Designing a nanobody against a DUF3828 protein

An aspartate, flanked by a second aspartate and a lysine, forms the middle of a charged loop in the target, a DUF3828 domain-containing protein from Ornithobacterium rhinotracheale. The binder is a nanobody of 119 residues whose starting design has no reliably predicted place on the target. All structures and binding effects here are computed rather than measured, and they may be mistaken.

Target sequence: MIKKLSFVLFSCLIFGQQSQNLEEKFIKEFYVSYMNDDKIDLSNYMSRSLINKINQAQKTLDFSYITRSQDITNDMLKSIEVKKLSNKWYQVNYYSIFNKDTTFFKIPLKISKGNHLKIVDIAAPKKLSNKK

Starting nanobody: EVQLVESGGGLVQPGGSLRLSCAASGRTFSSYHMGWFRQAPGQEREFVALINRRGTSTDYSDSAKGRFTISRDNAKNTVYLQMNSLKPEDTGVYFCAAVFFYSVNPHYWGQGTQVTVSS

Modelled complex:
């Protein structure tokens, strides 16, 4: 009886974390698919306005708006972590190791919970870091 | 910076076969889509074949379909073009190209290797 009750309470706590994790799983699935070079349709993950924003910004960037990197490495793919920042805002974290140097990536993005989950914004990259 | 070096070109009779190789050095090879382009004298470079960074998807020009096969070995940082049933119109300089995974246009080019199909 006590073990069953504790397991139910633990399951409820995990389920509460799992319900808050639906957006995090959605975001992680997107980044994993994108980094695996899957032929994904961005419109299944993003609003049309965000796709247009990214396409325009990408014309002047020498790295990926979405990943912040020119490269995709196994370290990045294996280290993807998503956390909630605030209402509707999340952050994708991962790192890349190149020539023994580690670079950390933190990418804020916004989710809409309409009929389907959609990424509606990804924070613009810092353009000034590219002038060096 | 990515450096690309093609090899395997030469003179071959119509109906013959050649295998081109492109060795890549520099940045992470597996981060790039790779392609082959060719150029006849006085003409623009034309698309021949493309392979995605993981090697799971390929695309070919109409003239290459059914005769040419692009492949890659990411452990050896090498992309290949197997050319079968060669025709005189396949004559030209063949260039290897690297395409950033977030781009649609080639960013790095090799020096080219000459392919001549003639009796």
């Amino acid at each position: 009886m006590i073990k069953k009750l504790s397991f139910v309470l633990f399951s409820c706590l995990i389920f509460g974390q799992q319900s808050q994790n639906l957006e995090e799983k959605f975001i992680k699935e997107f980044y994993v698919s994108y980094m695996n070079d899957d032929k994904i349709d961005l419109s299944n993950y993003m609003s049309r306005s965000l796709i247009n924003k990214i396409n325009q910004a990408q014309k002047t960037l020498d790295f990926s708006y979405i990943t912040r990197s020119q490269d995709i490495t196994n370290d990045m793919l294996k280290s993807i972590e998503v956390k909630k920042l605030s209402n509707k805002w999340y952050q994708v974290n991962y790192y890349s190791i190149f020539n023994k140097d580690t670079t950390f990536f933190k990418i804020p993005l916004k989710i809409s919970k309409g009929n389907h989950l959609k990424i509606v914004d990804i924070a613009a990259p810092k353009k000034l870091s590219n002038k060096k | 910076e990515v450096q690309l070096v093609e090899s395997g070109g030469g003179l071959v009779q119509p109906g013959g076969s050649l295998r081109l190789s492109c060795a890549a050095s520099g940045r992470t090879f597996s981060s790039y889509h790779m392609g082959w382009f060719r150029q006849a004298p006085g003409q623009e470079r034309e698309f021949v074949a493309l392979i995605n960074r993981r090697g799971t998807s390929t695309d070919y020009s109409d003239s290459a379909k059914g005769r040419f096969t692009i492949s890659r070995d990411n452990a050896k940082n090498t992309v290949y073009l197997q050319m079968n049933s060669l025709k005189p119109e396949d004559t030209g300089v063949y260039f290897c190209a690297a395409v950033f995974f977030y781009s649609v246009n080639p960013h790095y080019w090799g020096q080219g290797t000459q392919v001549t199909v003639s009796s």

Residues are numbered sequentially along each chain, not by an antibody scheme. Each variant makes a replacement in one of the nanobody's binding loops (CDR1, CDR2 or CDR3) and is compared with the current lead, the best design so far.

1. How does the R53Y variant, altered in CDR2, bind compared with the starting design? It is predicted to bind more weakly. An aromatic ring takes the place of a flexible, positive side chain, but neither design docks convincingly, so contacts cannot explain the difference. The binder keeps Arg53.

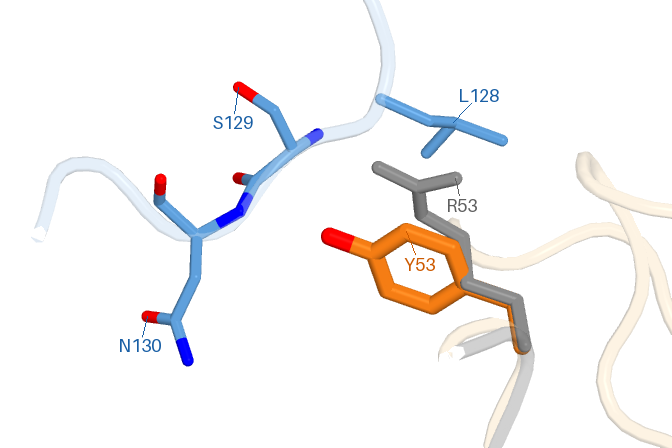
R53Y is shown with the old binder laid onto the new pose, the old side chain in gray, the new one in orange, and target residues Leu128, Ser129 and Asn130 in blue. The close-ups each come from a single predicted structure, whose polar contacts are dashed; the description keeps to bonds found in a majority of the models.

2. Is R54Y, the same exchange one position along CDR2, likely to harm binding? Yes, the prediction is that it does. The nanobody's placement stays uncertain, leaving no dependable contacts to interpret, and the starting design remains the current lead.

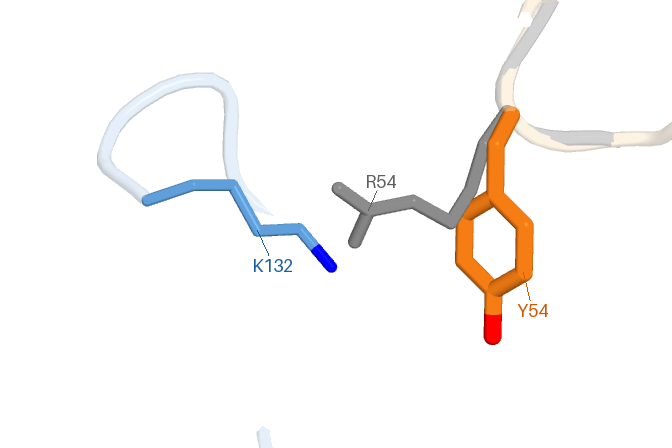
R54Y is shown with target Lys132, the old binder superimposed on the new pose.

3. Does S31Y, in CDR1, leave the nanobody binding the target better or worse? Worse, as modelled. Tyrosine offers much more surface than serine, yet no clear binding arrangement emerges that could account for the result. The binder keeps Ser31.

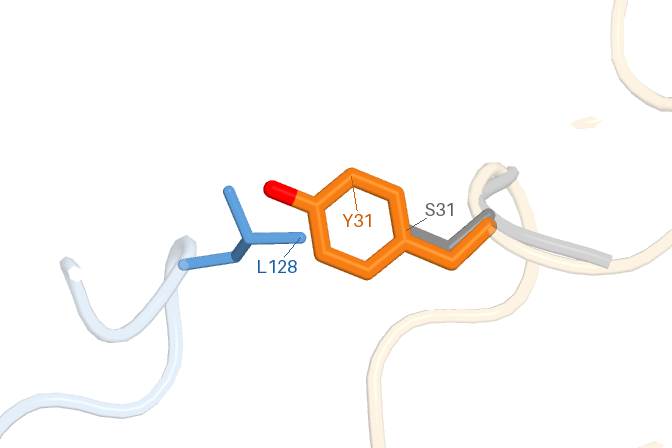
S31Y is shown with target Leu128, the old binder overlaid on the new pose.

4. Is N52Y, in CDR2, bad news for binding? No, it is predicted to be very good news. The nanobody now takes up a well-defined position, with its Tyr52 resting against Asp38 and Lys39 in the target's charged loop. The broad ring plausibly supplies a packing surface that the small, polar asparagine lacks. This variant becomes the current lead.

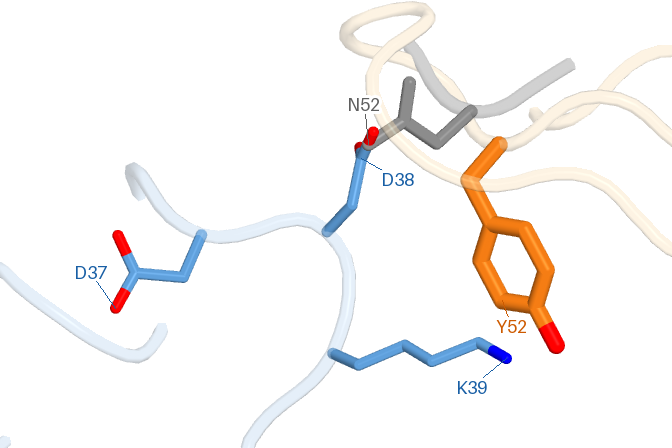
N52Y is shown with target Asp37, Asp38 and Lys39.

5. Does T56S, also in CDR2, compromise binding relative to the current lead? No, predicted binding is about equal. Threonine and serine both hydrogen-bond to target Asp38 through backbone and side chain, which suggests that threonine's extra methyl group adds little. The current lead keeps Thr56.

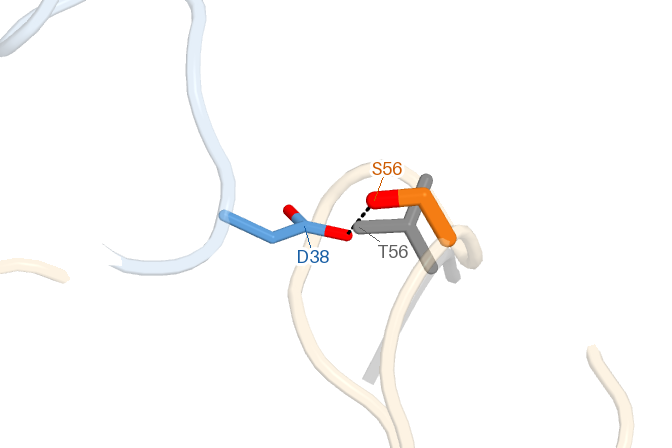
T56S is shown with target Asp38.

6. Is F101I, in CDR3, harmful or helpful to the complex? Harmful, by prediction. The binder's Phe101 nestles among target Tyr34, Ser64, Thr67, Gln70, Asp71 and Ile72, whereas isoleucine reaches only Tyr34 and Ile72. Binder Tyr32 gains a hydrogen bond to target Asp71, but binder Tyr102 loses contact with target Gln70. The smaller, branched side chain apparently cannot fill the ring's space, so Phe101 stays.

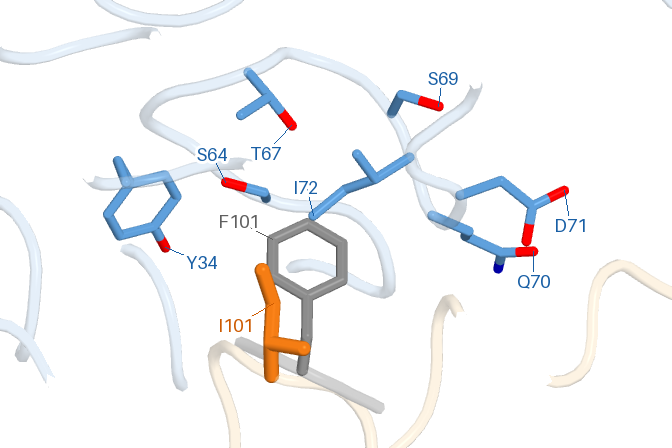
F101I is shown with target Tyr34, Ser64, Thr67, Gln70, Asp71 and Ile72.

7. How does the R54S variant, changed in CDR2, compare with the current lead? It is expected to bind less tightly. Binder Arg54 lies against target Asn36 and Asp38 and hydrogen-bonds to the backbone of Asn36. Serine keeps a backbone hydrogen bond to Asp38 and adds one from its side chain, but gives up Asn36, while binder Gly55 and Thr56 lose their bonds to Asp38. Arginine's reach may help seat the whole loop, and it is retained.

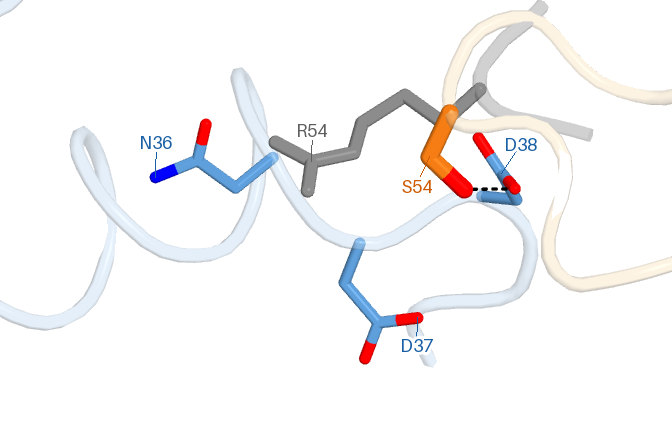
R54S is shown with target Asn36, Asp37 and Asp38.

8. Is Y102R, in CDR3, likely to be harmful? Yes, the computed loss is large. Binder Tyr102 fits against target Gln58, Asp62, Phe63, Ser64 and Gln70, and hydrogen-bonds to the backbone of Asp62 and Phe63. With arginine, the nanobody can no longer be placed reliably. A rigid ring tipped with a hydroxyl seems to suit this patch better than a flexible, charged chain, and Tyr102 stays.

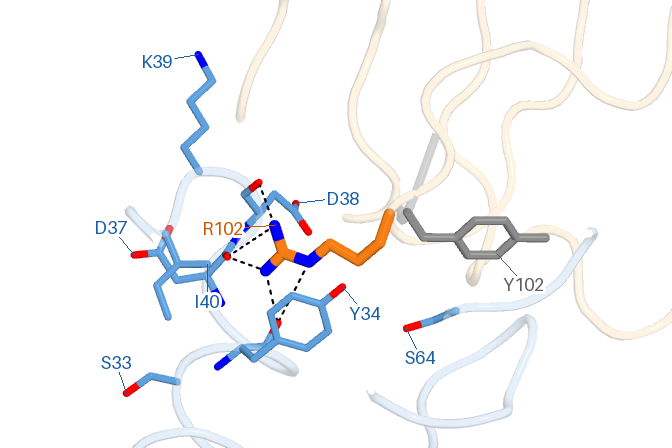
Y102R is shown with target residues including Tyr34, Asp37, Asp38, Lys39 and Ser64.

9. With Y52H in CDR2, does the nanobody bind the target better or worse than the current lead does? Far worse, the prediction says. Histidine still leans on target Lys39, but trades tyrosine's packing against target Asp38 for a hydrogen bond. Although binder Phe101 now reaches Asp38, binder Arg53 and Arg54 lose their backbone bonds to it, and Arg54 its packing there too. Since asparagine also fares poorly, tyrosine's larger ring may be what positions this loop. It is kept.

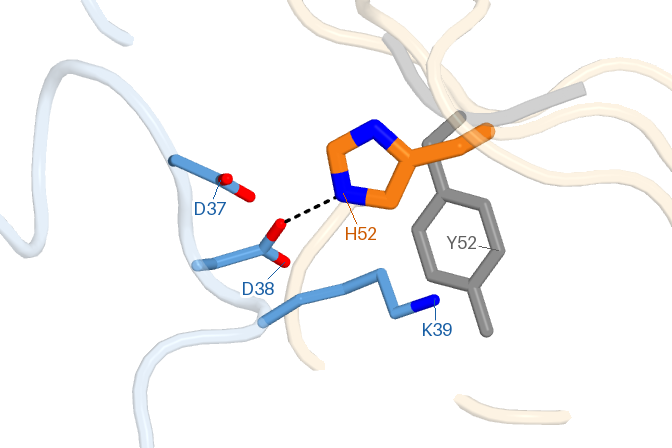
Y52H is shown with target Asp37, Asp38 and Lys39.

10. Might R53N, in CDR2, be bad news for the binder? Yes, very bad news for predicted binding. Binder Arg53 hydrogen-bonds to the backbone of target Met35, uses its own backbone to bond with target Asp38, and touches target Ile72. The asparagine variant has no trustworthy docked position. Its side chain is probably too short to span these separate stretches of the target, and, like the earlier tyrosine, it lacks a positive charge. Arg53 remains.

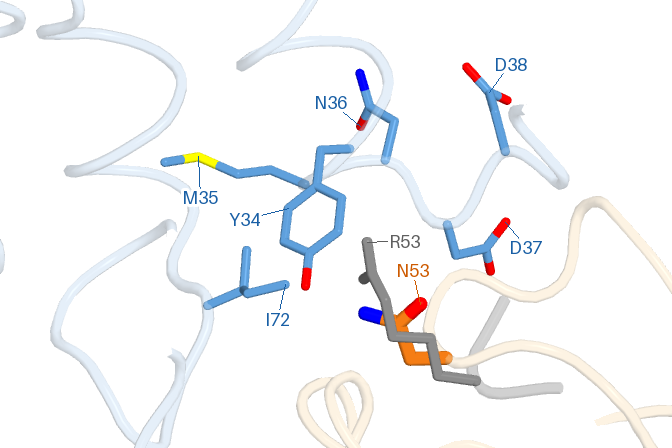
R53N is shown with target Tyr34 through Asp38 and Ile72.

11. Does R27Y, in CDR1, compromise binding? Yes, it is modelled as a setback. Binder Arg27 forms a salt bridge with target Asp71 and both touches and hydrogen-bonds to target Gln70. Tyrosine finds no lasting partner, and new packing between binder Thr28 and Asp71 apparently does not make up for the lost charge pairing. The current lead keeps Arg27.

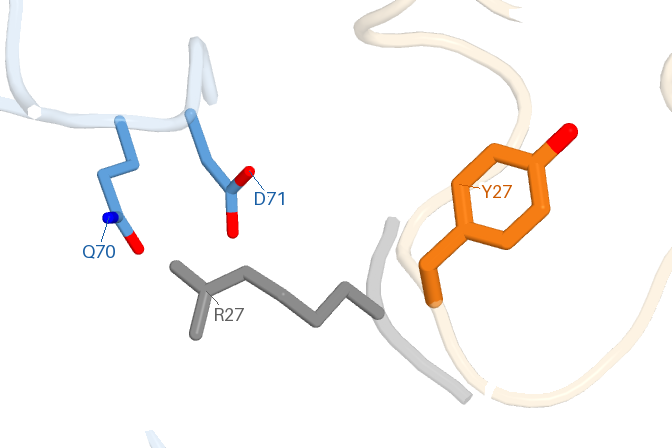
R27Y is shown with target Gln70 and Asp71.

12. Does F100R, in CDR3, harm or help the complex? It is predicted to help. Binder Phe100 rests on target Gln70, while arginine only grazes target Asp62 and Gln70, and binder Phe101 loses its own contact with Gln70. These contacts do not explain the gain, although a positive charge near an acidic surface could contribute. The variant, N52Y/F100R, becomes the current lead.

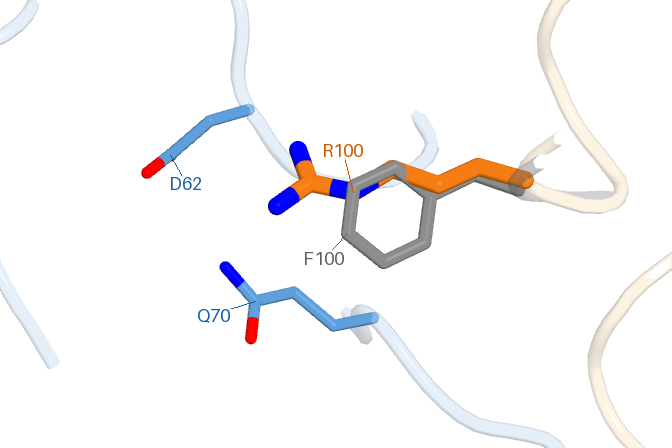
F100R is shown with target Asp62 and Gln70.

13. How does the Y102D variant, altered in CDR3, bind compared with the current lead? Much more weakly, as computed. Aspartate hydrogen-bonds to target Gln58 and the backbone of target Ser64, and still lies against Ser64. It forfeits tyrosine's packing against target Gln58 and Phe63 and its bonds to the backbone of target Asp62 and Phe63, though binder Arg100 picks up contacts with the latter two. Both charges fare poorly here, which points to the missing ring as the cause. Tyr102 stays.

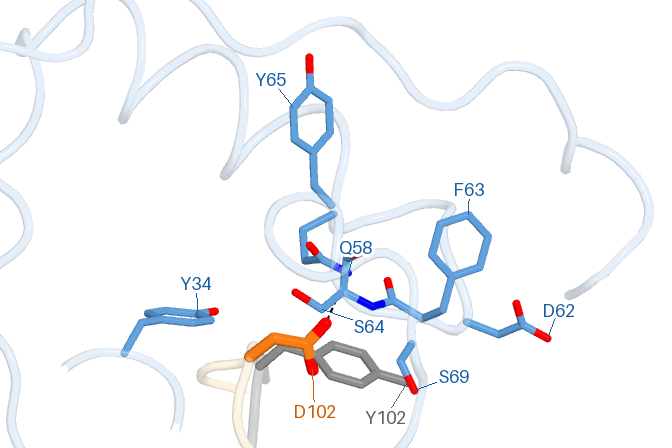
Y102D is shown with target residues including Gln58, Asp62, Phe63 and Ser64.

14. Is S57D, in CDR2, likely to hurt binding? Yes, it is expected to. Binder Ser57 touches target Lys39 and makes a backbone hydrogen bond to target Asp38. Aspartate keeps the lysine contact but loses that bond and brings its negative charge close to Asp38, which also loses its bond to the backbone of binder Arg53. Repulsion is the likely reason, and Ser57 is retained.

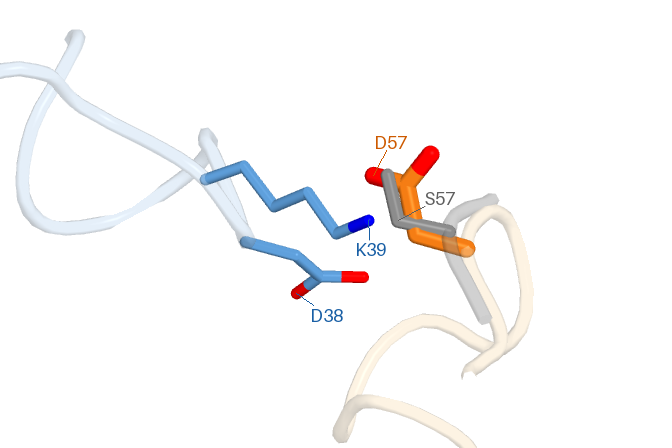
S57D is shown with target Asp38 and Lys39.

15. Does H33R, in CDR1, leave the nanobody with a better or worse hold on the target? Better, according to the prediction. Binder His33 has no consistent contact with the target, whereas arginine reaches target Asp37 to form a salt bridge. Binder Tyr52 shifts its packing from target Asp38 to Asp37, and binder Arg53 gains contact with Asp37 while losing its backbone bond to Asp38. Binder Arg54 exchanges its bond to the backbone of target Asn36 for a salt bridge with Asp38. Pairing both aspartates with positive charges probably explains the gain, and the replacement is carried forward.

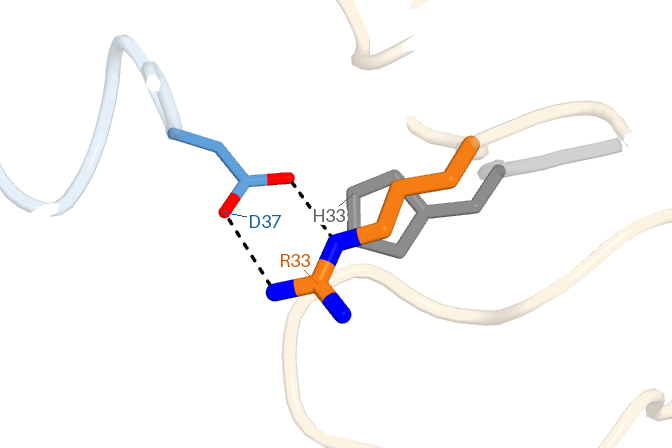
H33R is shown with target Asp37.

The best design overall is H33R/N52Y/F100R, which has a confidently modelled interface and is predicted to bind far better than the start.

Final nanobody: EVQLVESGGGLVQPGGSLRLSCAASGRTFSSYRMGWFRQAPGQEREFVALIYRRGTSTDYSDSAKGRFTISRDNAKNTVYLQMNSLKPEDTGVYFCAAVRFYSVNPHYWGQGTQVTVSS

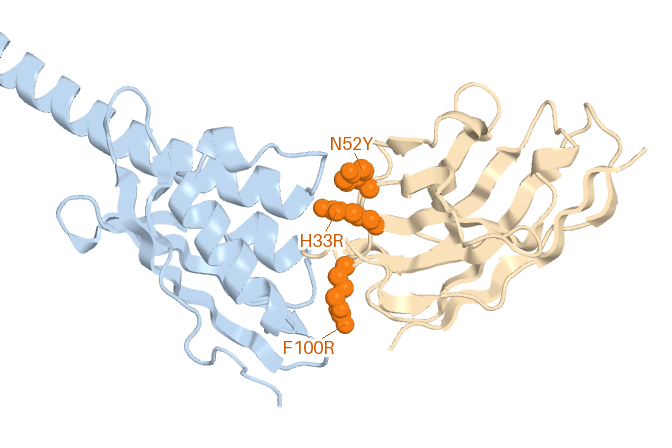
The whole final complex is shown with the target in pale blue, the binder in pale orange, and the side chains that differ from the start as orange spheres.

Against the target's loop of Asp37, Asp38 and Lys39, the predictions favor a large ring surrounded by complementary charges. In the binder, that means tyrosine at 52 and arginines at 33, 53 and 54. Small hydroxyl side chains suit binder positions 56 and 57, with serine and threonine about equal at 56. Binder Asp59 also pairs with target Lys39 in the final model, though no variant tests it.

In CDR3, the predictions favor phenylalanine at 101, against target Tyr34, Ser64, Asp71 and Ile72, and tyrosine at 102, along target Asp62 to Ser64. They also prefer arginine at binder positions 100 and 27, for less certain reasons: the first makes little direct contact, and the second ends up against target Phe98 instead of Asp71. They advise against shrinking or removing the rings at binder positions 52, 101 and 102, trading the CDR2 arginines for short polar residues, or placing a negative charge beside target Asp38.